Recognition of an ABM domain-containing protein by a helical minibinder

A phenylalanine on a loop is the most distinctive residue of this site on a bacterial ABM domain-containing protein. It sits between two prolines, and nearby helices present a mixture of nonpolar, polar and charged side chains.

Target sequence: MITEHALLPVIPGREEDFEAAFAQARHIIASMPGFLAMSLSRSIESPQTYLLLVEWESLEDHTVGFRGSPGYQQWRSTLHRFYEPFPVVEHFETVSAAPKAAS

Starting binder, 67 residues: LNLSQEEGDVAFPILKREFEAFRAYVAEQRRAGRGREDKALLEAYYAFDQFYLLQKVKYGRRKRANQ

A model of the two together, with the target as the first chain:
């Protein structure tokens, strides 16, 4: 399992529009082969900054599969206009996780 | 690219520096206003970003030291 990580620097004043665009676009990435889960979080200390985390079955599901898909073109055209600068994307292997215990 | 491990260790830091410089240039052009509507610049960025991502995955990954 691979975590895609990006800090998204949203143009100040465009945060609400960005969140609405993301809500409309999130189904694109969620429909991709190998997609497992996703969250978008807004930084408390820096409210124009967002954290995107996406869980993939494999690295190539993101870097080749999604990035090479028509869906990525739509995702990019919907969301990239909100970023300044364009984000840096990194990938992590999960080595430890602890879900809240179910009662 | 199809580089050996030694070739990748030399080439990738150079590629990273050049991509980071280009990314900074694109950000500056977008702040100036002209870069937001410059389709050729944006397509160049997207192509370089994708190429860099694939090389970063291929040559930026390291085994744990001494293994």
């Amino acid at each position: 399992m691979i975590t895609e990580h990006a800090l998204l620097p949203v143009i100040p004043g465009r945060e609400e529009d960005f969140e609405a665009a993301f809500a409309q676009a999130r189904h694109i990435i969620a429909s991709m082969p190998g997609f497992l889960a996703m969250s978008l979080s807004r930084s408390i200390e820096s409210p124009q900054t967002y954290l995107l985390l996406v869980e993939w079955e494999s690295l190539e599901d993101h870097t080749v599969g999604f990035r090479g898909s028509p869906g990525y073109q739509q995702w990019r055209s919907t969301l990239h206009r909100f970023y300044e600068p364009f984000p840096v994307v990194e990938h992590f292997e999960t080595v430890s996780a602890a879900p809240k215990a179910a009662s | 690219l199809n580089l050996s491990q030694e070739e990748g260790d030399v080439a990738f830091p150079i590629l990273k520096r050049e991509f980071e410089a280009f990314r900074a240039y694109v950000a500056e052009q977008r702040r100036a206003g002209r870069g937001r509507e410059d389709k050729a610049l944006l397509e160049a960025y997207y192509a370089f970003d994708q190429f860099y991502l694939l090389q970063k995955v291929k040559y930026g990954r390291r085994k744990r030291a001494n293994q």

All structures and outcomes here are computed rather than measured, with each mutation's effect inferred from a predicted interface.

In the starting complex, binder residues V26 and R30 of the first helix and L42, Y45 and Y46 of the second surround that phenylalanine, target F86. The second helix continues past target R67, T63 and L59. Each variant is compared with its parent, the best design so far.

For R23F+D49W, predicted binding is far worse than the parent's. Binder R23, in the first helix, rests against target P85 and hydrogen-bonds to the backbone of F86, while binder D49, in the second, forms a salt bridge with target R67. The aromatic replacements cannot reproduce these polar bonds, and the variant has no reliable placement. Either mutation, or both, could be responsible.

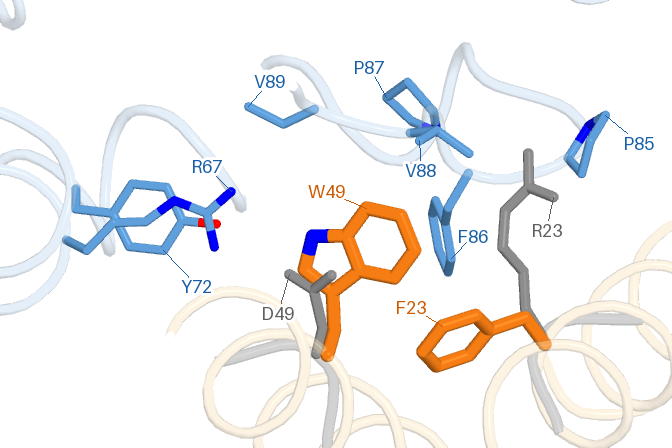
R23F+D49W laid onto the parent's pose near target R67, P85 and F86, with old side chains in gray, new ones in orange and target residues in blue. Only one of the repeated predictions is pictured each time, with dashes for its possible hydrogen bonds; the description keeps to bonds found in a majority of the models.

When Y46F is evaluated, it helps predicted binding. The tyrosine lies against target R76 and F86, and the phenylalanine keeps both contacts while adding H80. Binder R30 also gains a hydrogen bond to the backbone of target H80, and binder E43 a salt bridge with target R76. Removing a hydroxyl that is costly to bury may let the ring settle more comfortably. Y46F is carried forward.

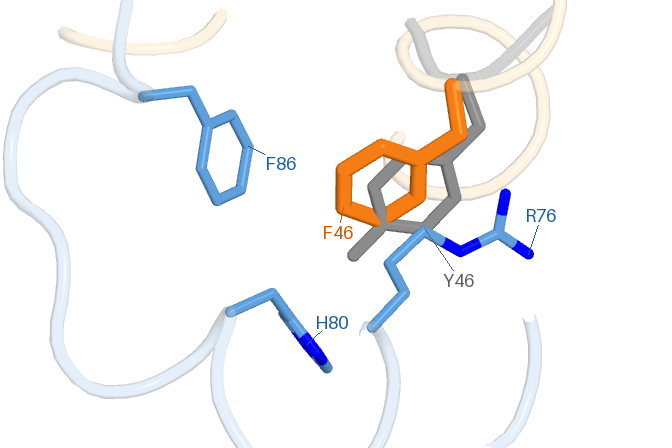
Y46F with target R76, H80 and F86.

The L54F variant is judged detrimental to modelled binding. In the parent, this second-helix leucine touches target T63. With phenylalanine, the binder's position becomes uncertain, so no new contacts can be described. A larger, rigid ring may fit poorly against the target helix, and the leucine stays.

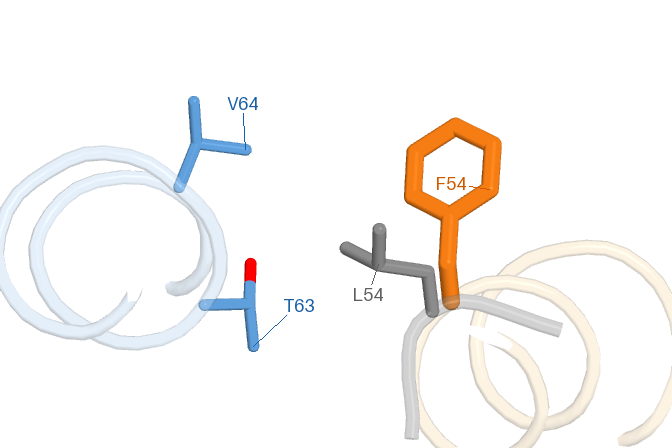
L54F beside target T63 and V64.

Once Y45L is made, the binder is expected to grip the target far more loosely than the parent does. The tyrosine meets the ring of target F86, whereas the leucine variant cannot be placed with confidence. Leucine is also hydrophobic, which suggests that this position needs the reach or flat face of an aromatic side chain.

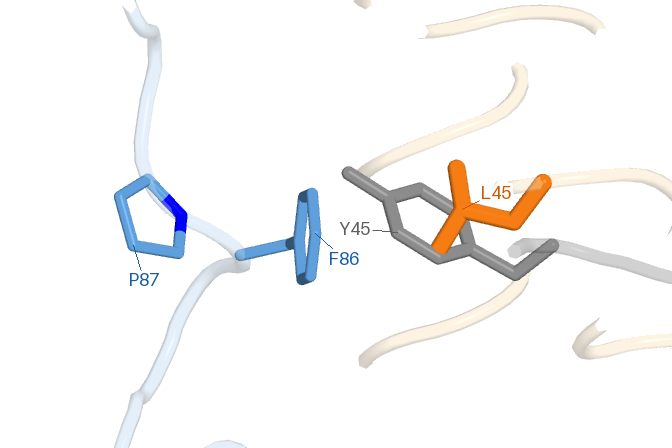
Y45L next to target F86 and P87.

The mutation L42Q makes the binder bind far worse in the prediction. Binder L42 forms part of the nonpolar surface around target F86, and with glutamine no dependable complex emerges. An amide here would probably give up water without finding hydrogen-bond partners in return.

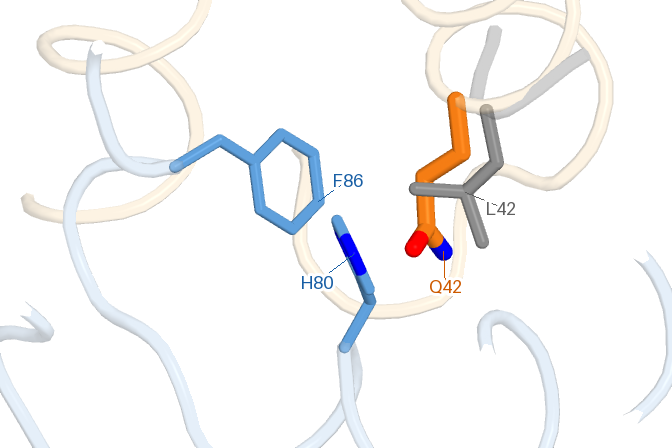
L42Q with target H80 and F86.

Set against the parent, K58E gives better predicted binding. Neither lysine nor glutamate at this second-helix position keeps a lasting contact with the target. Salt bridges appear nearby, however, between binder R61 and target E60 and between binder R64 and target E93. The effect seems indirect: a negative charge in this strongly basic stretch may steady the helix or reorient its arginines. K58E joins Y46F in the parent.

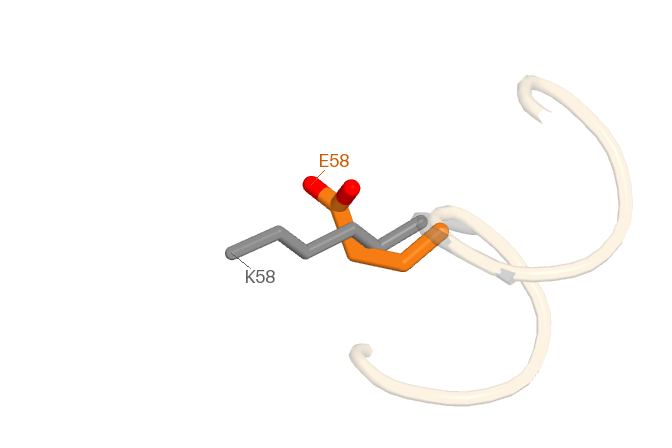
K58E, with no target residue close enough to be drawn.

Evaluation of V57M shows that it hurts computed binding. The second-helix valine touches target L59, and methionine reaches both L59 and T63, but binder R30 loses its hydrogen bond to the backbone of target H80. The longer side chain may shift the whole binder, so that a local gain in contact carries a cost elsewhere. Valine is retained.

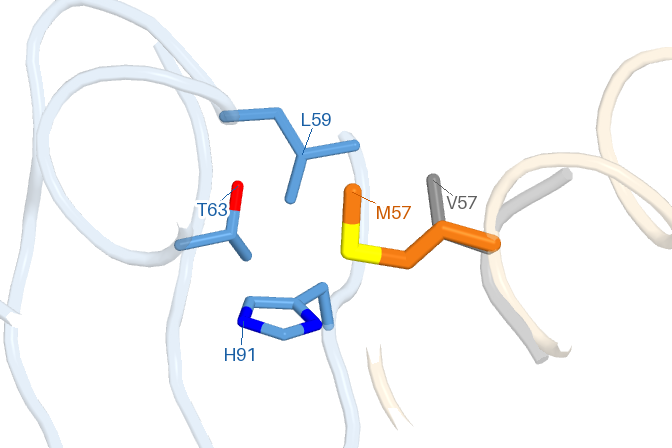
V57M among target L59, T63 and H91.

The predicted verdict on R30L is that it is inconsequential. In the parent, the arginine hydrogen-bonds to the backbone of target H80 and Y83, pairs with E84 and leans on F86. Leucine merely lies against E84 and F86. Meanwhile binder R31 gains a backbone hydrogen bond with target E84, and binder R36 bonds to the backbone of target H80 and R81. These neighbours plausibly make up for the loss. The parent keeps R30.

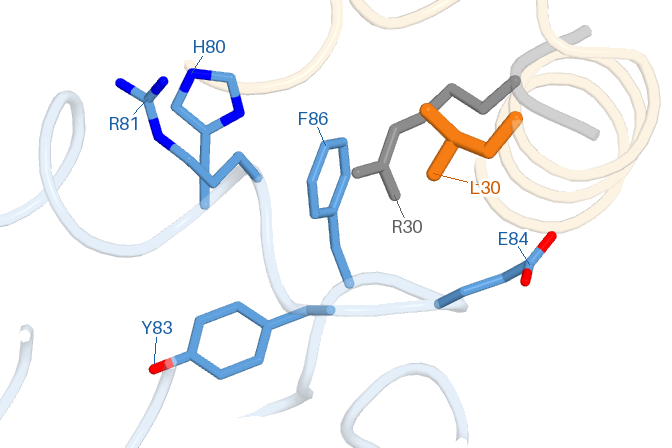
R30L with target H80, R81, Y83, E84 and F86.

With Y45F in place, the binder is predicted to hold the target about as tightly as the parent does. Both rings contact target F86. Taken with Y45L, this suggests that the aromatic ring matters and the hydroxyl is dispensable. The mutation is not carried forward.

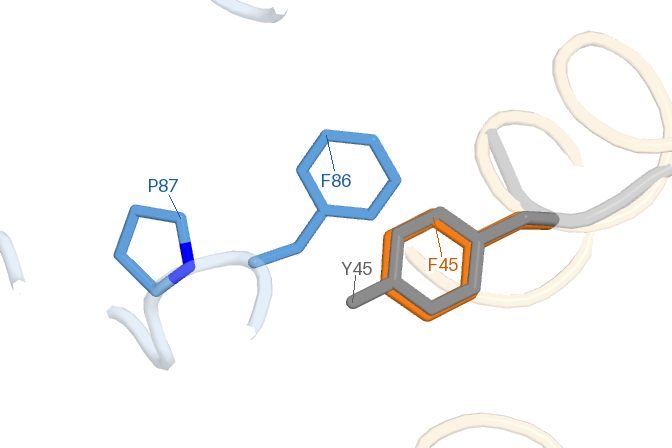
Y45F beside target F86 and P87.

Together, L42G+Y45L make the modelled binding far worse. Both original side chains touch target F86, and the variant has no trustworthy position on the target. Glycine removes a side chain altogether and tends to destabilize helices, but Y45L is already very damaging alone, so the share due to L42G is unknown.

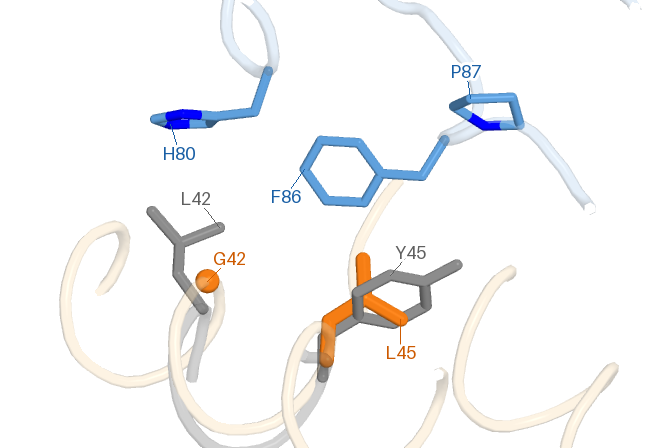
L42G+Y45L laid onto the parent's pose, with target H80, F86 and P87.

Relative to the parent, V26E is predicted to bind worse. Glutamate still touches target F86, as the valine does, but the hydrogen bond from binder R30 to the backbone of target H80 disappears. A carboxylate is probably a poor neighbour for the nonpolar ring, and it may also draw R30, one helical turn away, out of position.

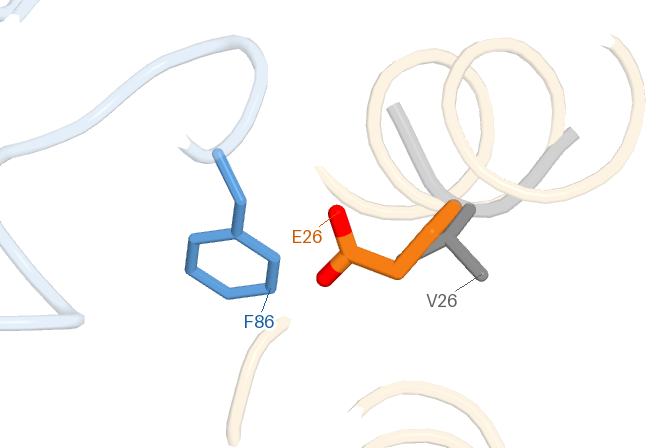
V26E next to target F86.

On evaluation, A40E+Y45W helps predicted binding. Second-helix position 40 has no persistent contact with the target before or after, while tryptophan takes over the tyrosine's contact with target F86. Binder F19 now touches target V88, and binder R36 touches target I11 and hydrogen-bonds to the backbone of Y83, although binder F46 loses contact with target H80. A benefit from the broader ring would fit the other results at position 45, but neither mutation is tested alone, so the credit belongs to the pair. Both enter the parent.

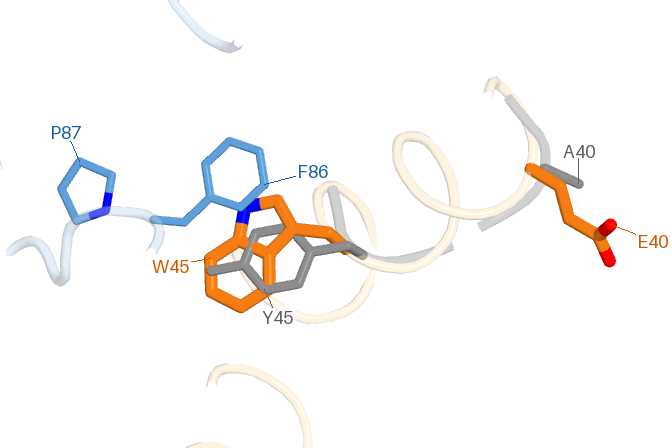
A40E+Y45W, with target F86 and P87.

The E37D variant is rated about neutral for predicted binding. The glutamate, in the loop between the binder's helices, forms a salt bridge with target R81. The shorter aspartate only grazes target H80 and R81, while binder R30 gains a hydrogen bond to target H80. The bridge may be worth little, or the new bond may offset it. The parent is unchanged.

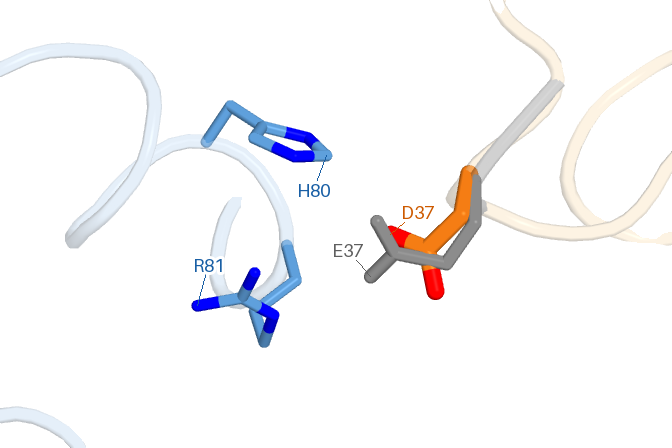
E37D near target H80 and R81.

After F46L, the binder's expected grip is far looser than the parent's. Phenylalanine spans target R76 and F86, but leucine reaches only R76. Also lost are the contact of binder F19 with target V88, the hydrogen bond from binder R36 to the backbone of target Y83, and the salt bridge from binder E37 to target R81. Since tyrosine and phenylalanine both reach F86, a ring here seems to help seat the target loop against the binder.

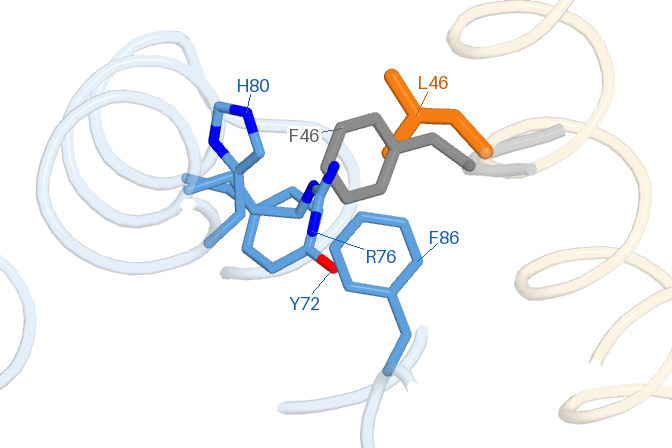
F46L among target Y72, R76, H80 and F86.

Introducing Q50I makes computed binding far worse. This second-helix glutamine hydrogen-bonds to the backbone of target T63 and to target R67, which it also lies against. The isoleucine side chain can make neither bond, and the model finds no convincing arrangement of the complex. This part of the site appears to call for a polar partner.

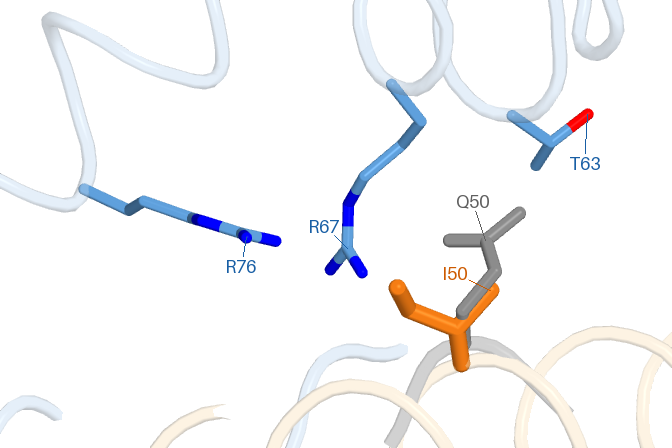
Q50I with target T63, R67 and R76.

Compared with the parent, L53F is far worse in predicted binding. The second-helix leucine nestles among target T63, R67, V89 and H91. Phenylalanine keeps these neighbours and adds H62, and binder F46, V57 and R61 gain contacts with target H80, T63 and L59, respectively. Yet binder F19 parts from target V88, binder R36 parts from target I11, and binder R30 loses its bond to the backbone of target H80. The ring may act as a wedge that tilts the binder. Leucine is kept.

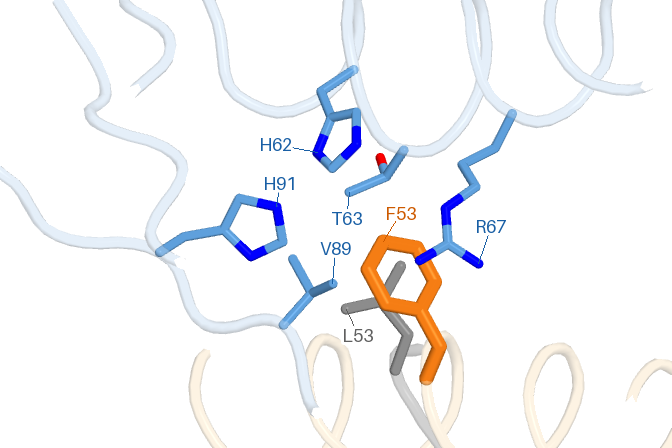
L53F among target H62, T63, R67, V89 and H91.

The best design overall carries A40E+Y45W+Y46F+K58E. It is predicted to bind far better than the starting binder, and its interface is modelled with confidence.

Final sequence: LNLSQEEGDVAFPILKREFEAFRAYVAEQRRAGRGREDKELLEAWFAFDQFYLLQKVEYGRRKRANQ

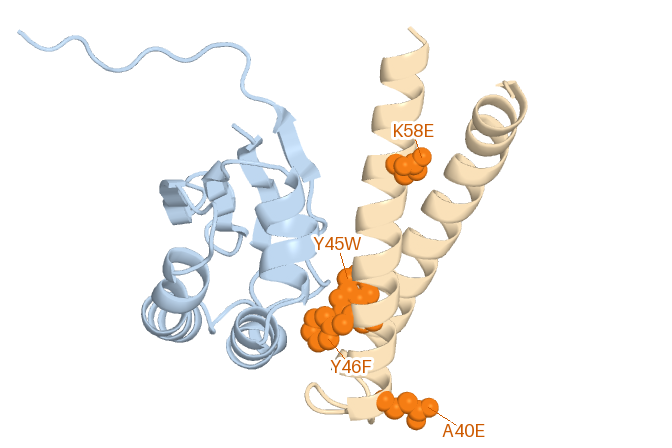
The whole final complex, with the target in pale blue, the binder in pale orange and the side chains that differ from the start as orange spheres.

The predictions favor a binder that encloses target F86 in nonpolar side chains: valine at binder position 26, leucine at 42, an aromatic ring at 45 and phenylalanine at 46. Tyrosine and phenylalanine serve about equally at 45, and tryptophan is favored in company with E40. Around this core, binder R30 and E37 tolerate the replacements tried, while glutamate at 58 helps without steadily touching the target.

Near target T63 and R67, the predictions favor a hydrogen-bonding glutamine at binder position 50, followed by moderately sized aliphatic residues at 53, 54 and 57. Binder R23 and D49 are best left to make their polar bonds, though they are tested only together. The changes to avoid are polar or charged groups at 26 and 42, loss of the ring at 45 or 46, loss of the amide at 50, and added bulk at 53, 54 or 57, even where it brings new contacts.